Design review of a minibinder against Flavobacterium phosphohistidine phosphatase

The target was phosphohistidine phosphatase from Flavobacterium, or possibly one domain of it.

Target sequence: MKFKLSLIRHAKSSWEFPLDDRLRPLNERGIANAEKMRIALIREQCIPQKVYTSPAVRARTTAKIIMENQEASFPILEIAEELYTFEANNLERFVKKMNPKFSSVFLFGHNNAITDFVNKFGDLFIPNVPTAGWVTIEFEAESWAAITKGKTIRFITPSAL

Starting binder sequence: LEEKKYTEEGKKSLEEFRKLLFKEAMEAKKQGKELSEKQLNKIYKAAEELIKKMTKEELENKGGDGDPKKVVELFYDDY

In silico complex, binder last:
Amino acid sequence: MKFKLSLIRHAKSSWEFPLDDRLRPLNERGIANAEKMRIALIREQCIPQKVYTSPAVRARTTAKIIMENQEASFPILEIAEELYTFEANNLERFVKKMNPKFSSVFLFGHNNAITDFVNKFGDLFIPNVPTAGWVTIEFEAESWAAITKGKTIRFITPSAL
Amino acid sequence: LEEKKYTEEGKKSLEEFRKLLFKEAMEAKKQGKELSEKQLNKIYKAAEELIKKMTKEELENKGGDGDPKKVVELFYDDY
Repeated sequence: MKFKLSLIRHAKSSWEFPLDDRLRPLNERGIANAEKMRIALIREQCIPQKVYTSPAVRARTTAKIIMENQEASFPILEIAEELYTFEANNLERFVKKMNPKFSSVFLFGHNNAITDFVNKFGDLFIPNVPTAGWVTIEFEAESWAAITKGKTIRFITPSAL
Repeated sequence: LEEKKYTEEGKKSLEEFRKLLFKEAMEAKKQGKELSEKQLNKIYKAAEELIKKMTKEELENKGGDGDPKKVVELFYDDY
């Protein structure tokens, strides 16, 4: 079976206010870059069956902006506490627990979890996934729990647009 | 999807630099602040050392034209 995992790092956040980390909002550059990625998603004609996001405001806002025009698919956006992690091992644990009925999934989360994950499970070395960067890895496996190495089929960033 | 070439030493050096950035960012986060000037100077010094270790091809890809501030901008992590 083919599984497609898209990992998107949250867009650039603001340090303007002394907020709890989970509450830090996107800055203006971050919003603009998320909107560029929304357009890129439309051009790629990628329709996820499921979307998960970290509870952090910066991640949820990035997901809301990028996924805005996916109304035809009506993907279920779900907040997943486990995606509020900076470690690839925790991200891997979440990915391997996903329901295999969803074969095309988007995750919105954080570095270094994302960069380390894509270097462990993808077939391309990516020195860093930038804010709002989008990587897709395609796996051939019986389930998410059974994934090993996949093929990195997409890496799109705001700066390349 | 075309892979850009990095040596194994280049990969290790880039990963070590990313880990340093992460460590400093987490320390600033514990204080509820952005990176301090002291933390930035430490990061810039590490970027200078990274640039010295990079091949000509790696410099063209992620070496920031040999400018430590540009290297930090390429790798800075807003976690």

All structures and binding outcomes here were predicted, with no experimental measurements behind them.

When Leu14Ile was introduced into the starting binder, predicted binding improved greatly. Position 14 lay in the binder's first helix, where both side chains rested against target Phe125 and Pro127. Isoleucine is as hydrophobic as leucine but branches closer to the backbone, and that shape may have fitted the two rings better. Farther away, binder Lys29 gained contact with target Trp15, and binder Asp77 formed hydrogen bonds to target Thr131, so the benefit may not have been purely local. This candidate became the template, meaning the best design so far and the basis for further changes.

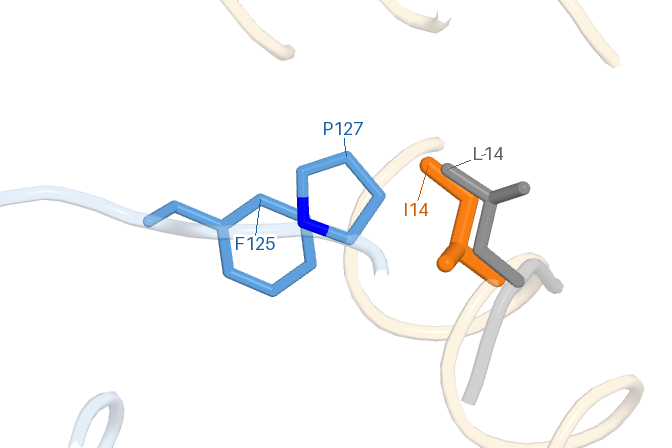
Leu14Ile beside target Phe125 and Pro127, with the old side chain in gray, the new one in orange and target residues in blue. Dashes in these pictures mark polar contacts in a single prediction; the text goes by what most predictions agree on, which may be fewer bonds.

With Tyr79Arg in place, the candidate was predicted to engage the target far less well than the template. The tyrosine at the binder's C-terminus had lain against target Phe86 and Asn111 while its backbone hydrogen-bonded to target His10, Arg58 and His110. Arginine kept the bonds to His10 and Arg58 but lost the rest. Removing the ring probably cost useful packing, and a positive charge was likely a poor match for this already basic pocket.

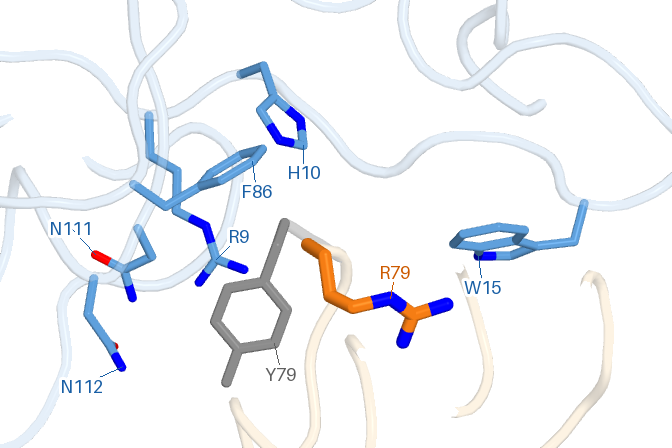
Tyr79Arg with nearby target residues, including His10, Phe86 and Asn111.

Per the model, Leu1Tyr together with Glu15Asn probably lowered affinity by a large margin. Binder Leu1 had nestled against target Leu124, Thr152 and Arg154. The bulkier tyrosine kept Leu124 but exchanged the other two for target Phe155. In the binder's first helix, Asn15 touched target Phe125 as the glutamate had, although it was shorter and uncharged. A poorer fit at the N-terminus was plausible, but neither change was tested alone.

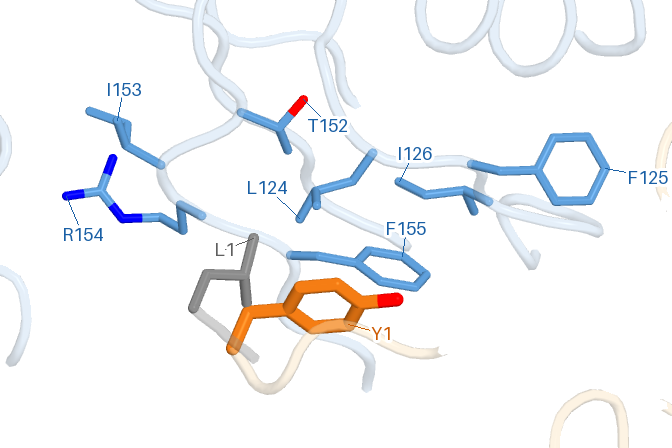
Leu1Tyr near target Leu124, Thr152, Arg154 and Phe155.

When Leu21Val was applied, the hold on the target was expected to strengthen. Neither residue at this position in the binder's first helix made lasting contact with the target, and the only difference elsewhere was that binder Tyr79 came away from target Phe86. The contacts therefore did not explain the gain, though the smaller side chain may have altered the binder's internal packing. The template now carried Leu14Ile and Leu21Val.

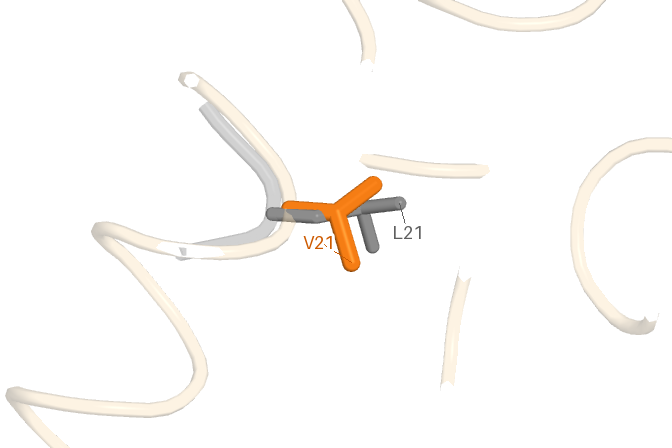
Leu21Val, with no target residue close enough to be drawn.

Asp77Gln and Tyr79His, made together in the binder's C-terminal tail, strongly disfavored predicted binding. Asp77 had formed a salt bridge with target Lys12 and hydrogen bonds with target Thr131, whereas glutamine offered only a backbone hydrogen bond to Lys12. His79 merely grazed the target, giving up the tyrosine's backbone bonds to target His10, Arg58 and His110. Losing a negative charge and a large ring at once appeared to unseat the tail, although the share of each change was unknown.

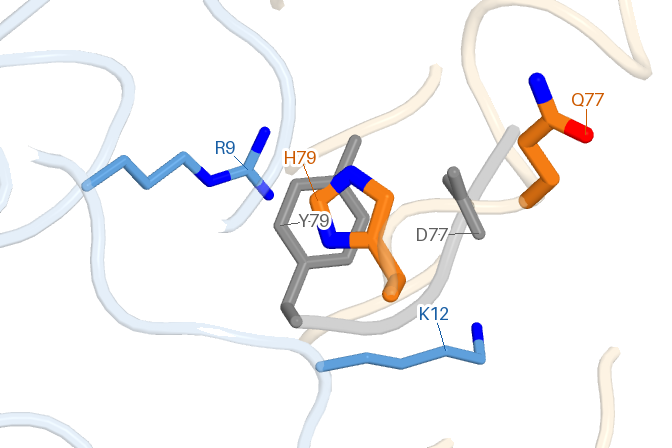
Asp77Gln and Tyr79His near target Arg9 and Lys12, with the old binder laid onto the new pose.

Introducing Ser13Ala into the template weakened computed binding. Neither side chain at this position in the binder's first helix had a steady partner on the target. Alanine usually suits a helix, and binder Arg18 even gained a hydrogen bond to target Asn112, so the contacts left this loss unexplained.

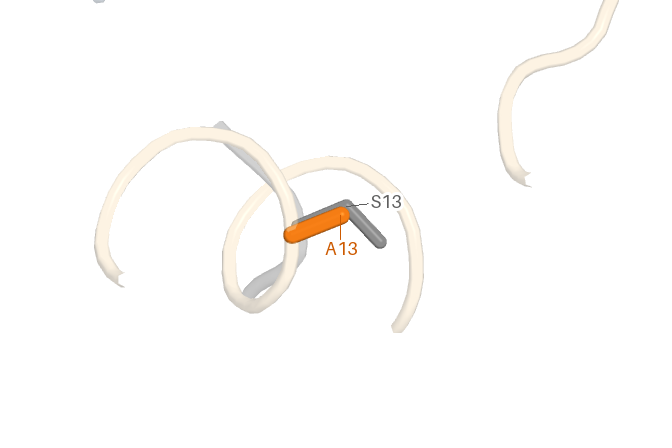
Ser13Ala, with no target residue near enough to appear.

With Asp78Gln in the tail, the modelled binder engaged the target less well than the template did. Asp78 had fitted against target His10, Lys12 and Ser13, hydrogen-bonding to Ser13 and forming a salt bridge with target Arg24. Glutamine made only glancing contacts. Neighboring binder Tyr79 also lost its backbone bonds to target His10, Arg58 and His110, gaining one to Arg24 instead. A short, negatively charged side chain seemed to position the tail in this pocket, perhaps by standing in for a phosphate.

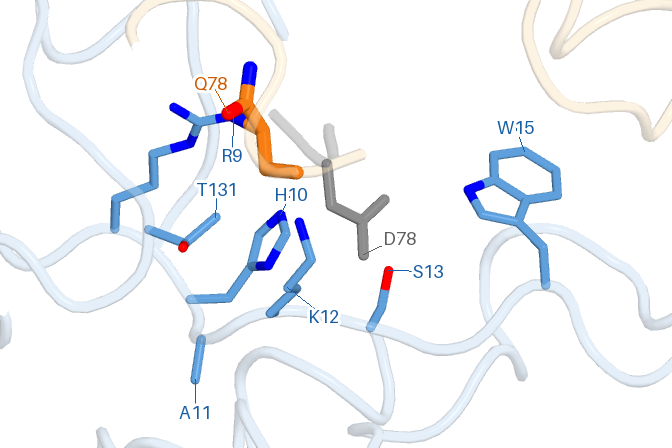
Asp78Gln among target residues including Arg9, His10, Lys12 and Ser13.

According to the model, Lys33Arg probably left affinity about the same. Both residues, in a binder loop after the first helix, only brushed target Trp15. Exchanging one long, positive side chain for another at the rim of the interface apparently mattered little, and the template kept its lysine.

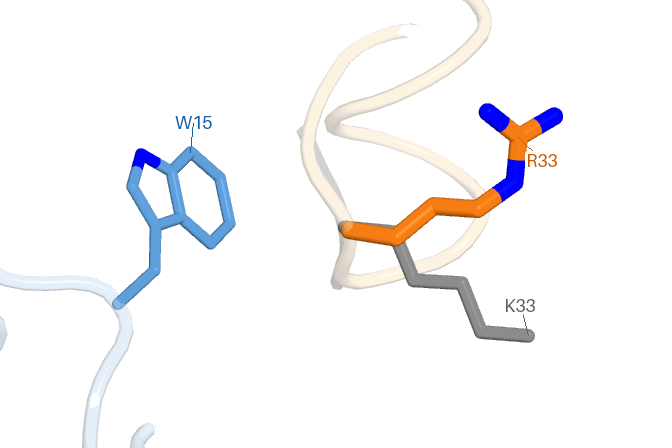
Lys33Arg beside target Trp15.

When Phe22Ser and Asp78Ser were applied together, binding was expected to weaken. Phe22, in the binder's first helix, had leaned on target Phe86 and Asn112, and serine replaced that packing with a hydrogen bond to Asn112. Binder Ser78 hydrogen-bonded to target Arg9 but lacked the aspartate's links to target Ser13 and Arg24. Binder Lys29 also lost its salt bridge with target Asp21. The new polar contacts presumably could not make up for a missing ring and charge, but the two changes could not be weighed separately.

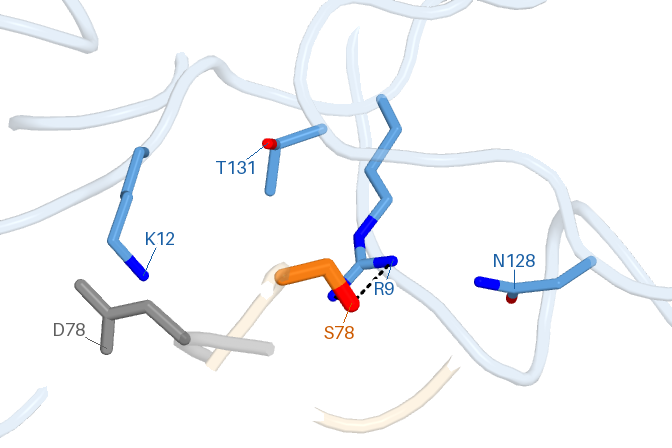
Asp78Ser near target Arg9, Lys12, Asn128 and Thr131, with the old binder laid onto the new pose.

Asp77Tyr, within the binder's tail, disfavored binding in the prediction. The salt bridge to target Lys12 and the hydrogen bonds to target Thr131 disappeared, and the tyrosine scarcely reached target Arg9. New contacts from binder Tyr76 to Arg9 and from binder Tyr79 to target Phe86 did not compensate. This basic, polar site seemed better served by a compact carboxylate than by a large neutral ring.

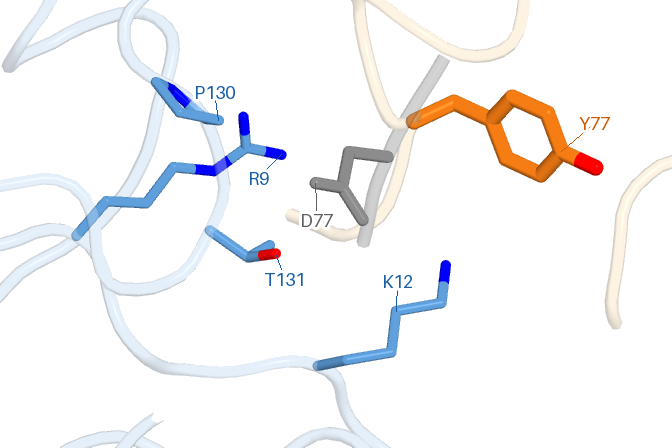
Asp77Tyr with target Arg9, Lys12, Pro130 and Thr131.

When Arg18Ala was introduced into the template, predicted binding fell sharply. From the binder's first helix, Arg18 had stretched along target Asn112, Thr115 and Asn128, forming a salt bridge with target Asp116 and a hydrogen bond to the backbone of target Pro127. Alanine retained only a faint touch on Asn112. The size of the loss from a single change suggested that arginine was an anchor here, supplying reach, charge and hydrogen bonding in one side chain.

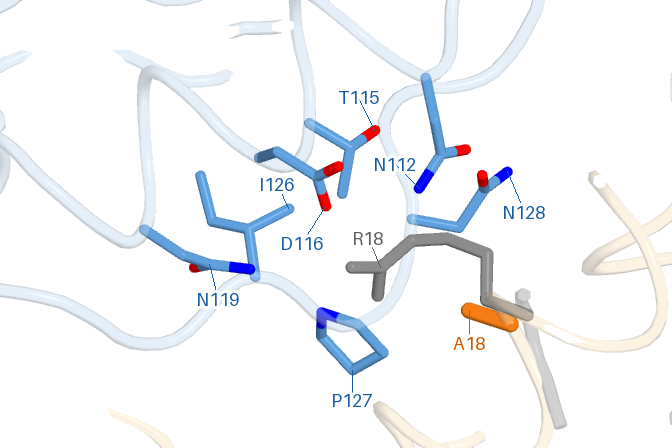
Arg18Ala facing target residues including Asn112, Thr115, Asp116 and Pro127.

With Lys11Arg and Lys29Tyr in the first helix, computed engagement of the target was poorer than the template's. Binder Arg11 lay against target Phe125 just as the lysine had. Binder Tyr29 kept contact with target Trp15 but lost the salt bridge to target Asp21, while also removing a positive charge from the vicinity of target Arg24 and Arg58. The lost contact with Asp21 may have outweighed that relief, although an effect of Arg11 could not be excluded.

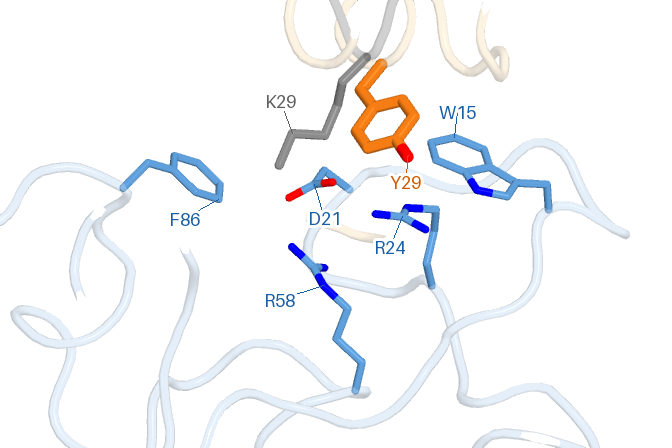
Lys29Tyr with target Trp15, Asp21, Arg24, Arg58 and Phe86.

Per the model, combining Leu1Met with Asp78Gln probably lowered affinity severely. At the binder's N-terminus, methionine kept most of the leucine's partners, trading target Ile153 for Phe155. In the tail, Gln78 gave up the aspartate's polar network and rested on target Trp15, and binder Tyr79 lost its backbone bonds to target His10 and His110. Asp78Gln had already been unfavorable alone. The larger drop here hinted at an added cost from methionine, which its contacts did not explain.

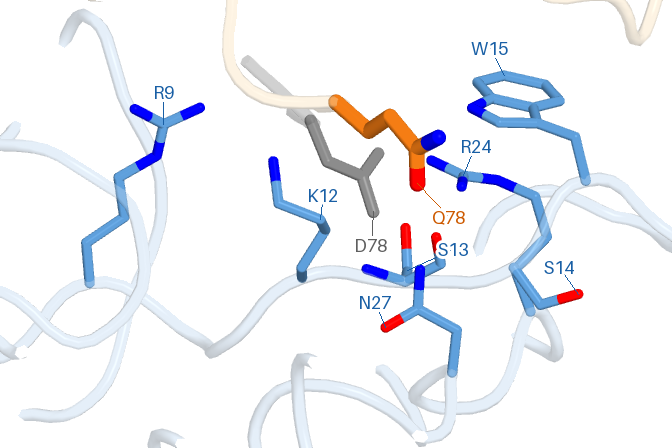
Asp78Gln near target residues including Lys12, Ser13, Trp15 and Arg24.

Once Glu3Leu was applied, the association with the target was expected to weaken. Both residues, in the binder's N-terminal loop, touched target Leu124, and the unchanged contacts gave no reason for the decline. Pairing leucine with leucine might have looked attractive, but glutamate can also pack through its methylene groups while leaving its charge in water.

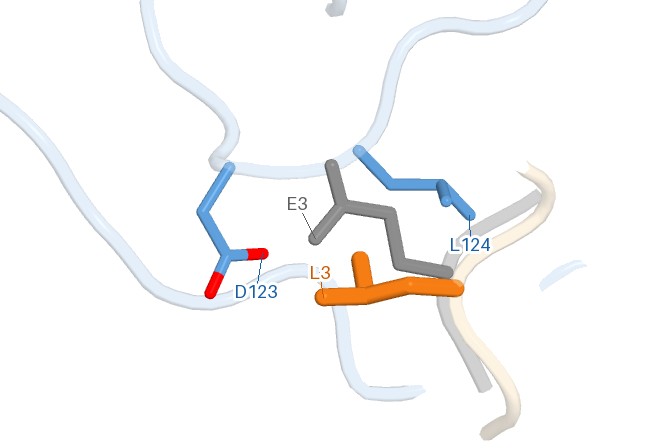
Glu3Leu beside target Asp123 and Leu124.

Ile14Tyr, on the binding face of the first helix, disfavored modelled binding. Tyrosine still met target Phe125 and Pro127. Elsewhere the effects were mixed: binder Lys29 left target Trp15, while the tail gained contacts with target Lys12 and Phe86. Leucine, isoleucine and tyrosine had all reached the same two partners from position 14, so the preference for isoleucine probably reflected its compact, branched shape.

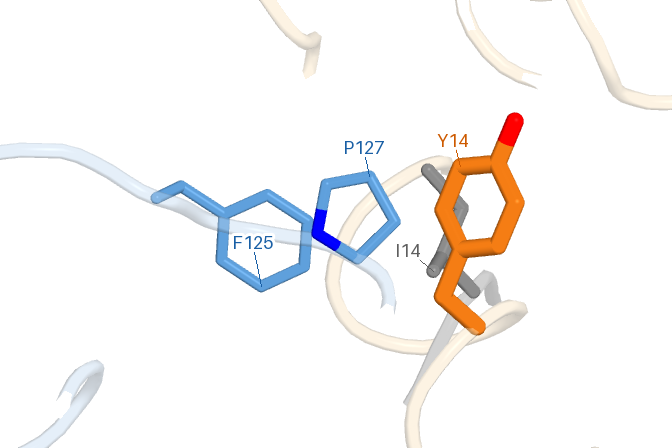
Ile14Tyr against target Phe125 and Pro127.

When Met26Glu and Lys62Leu were introduced together, predicted binding improved. In the binder's third helix, Lys62 had only skimmed target Pro127, whereas leucine settled against it, a reasonable match for the nonpolar ring. In the first helix, Glu26 gave up the methionine's contact with target Phe86 and found no steady partner. Binder Asp77 gained a salt bridge to target Arg9 and binder Asp78 a hydrogen bond to target Trp15, while binder Lys29 lost its salt bridge to target Asp21. Better packing on the proline, a more negative binder facing a basic pocket, or both could have accounted for the gain. Neither change was isolated, and both passed into the template.

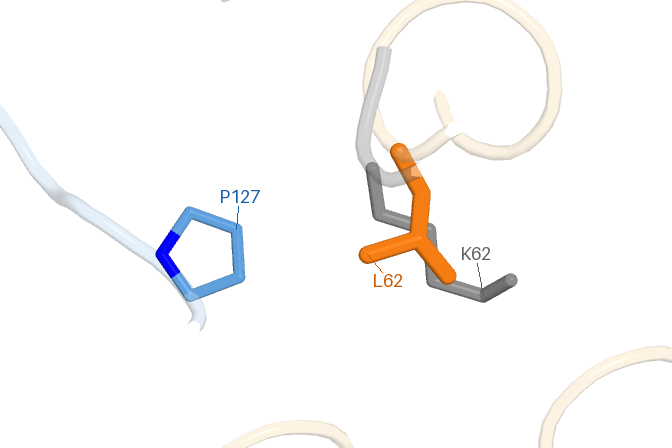
Lys62Leu beside target Pro127.

With Arg18Met and Asp78Met in place, the candidate was predicted to engage the target far less well than the new template. Binder Arg18 had paired with target Asp116, and binder Asp78 with target Arg24, and methionine could supply neither charge. The candidate could not be placed on the target with any certainty, so its contacts could not be described. The result was consistent with the earlier losses on replacing each residue separately.

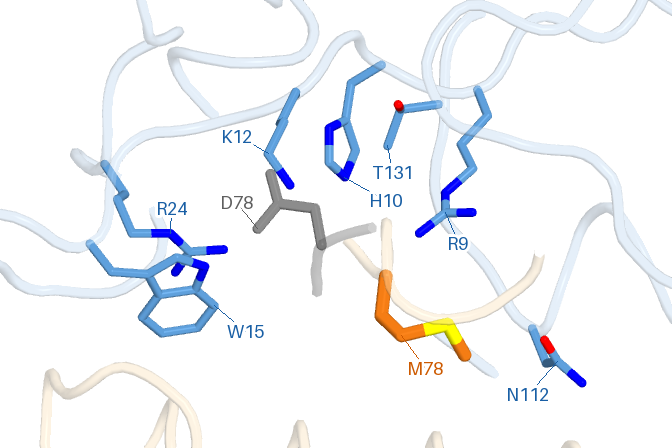
Asp78Met with target residues including Arg9, His10, Lys12 and Arg24.

The best design overall carried Leu14Ile, Leu21Val, Met26Glu and Lys62Leu. Its predicted binding was far better than that of the starting binder, and its interface was modelled with confidence.

Final binder sequence: LEEKKYTEEGKKSIEEFRKLVFKEAEEAKKQGKELSEKQLNKIYKAAEELIKKMTKEELENLGGDGDPKKVVELFYDDY

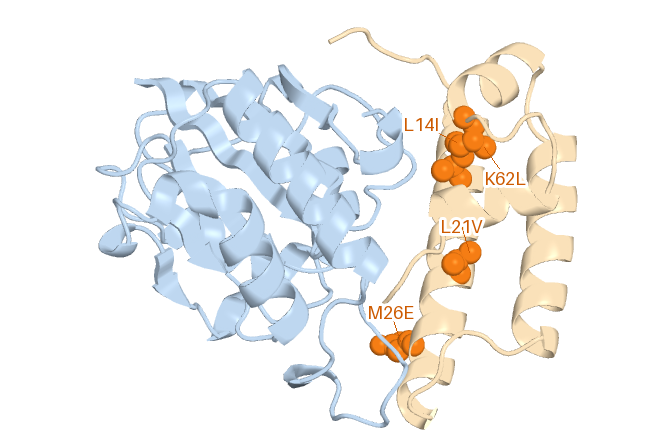
The whole final complex, with the target in pale blue, the binder in pale orange and the side chains that differ from the start as orange spheres.

Taken together, the predictions favored a binder with an acidic tail ending in an aromatic residue. Binder Asp77 and Asp78 supplied short carboxylates to the region lined by target Arg9, Lys12, Ser13, Arg24 and Thr131, while binder Tyr79 added ring packing and backbone hydrogen bonds. They also favored arginine at binder position 18, reaching target Asp116 and the backbone of Pro127. Over target Phe125 and Pro127 the best design used aliphatic side chains, isoleucine at binder position 14 and leucine at 62, alongside the untested binder Tyr6 and Phe75. Support for binder Leu62 came only from a paired change, as did that for Leu1, Phe22, Glu26 and Lys29.

The predictions argued against neutralizing either tail aspartate, putting arginine in place of the terminal tyrosine, shortening binder Arg18 or placing a bulky ring at binder position 14. Added hydrophobicity was no general remedy, since Glu3Leu and Ser13Ala both fared worse. Binder positions without steady target contact mattered too, with serine favored at 13 and valine at 21.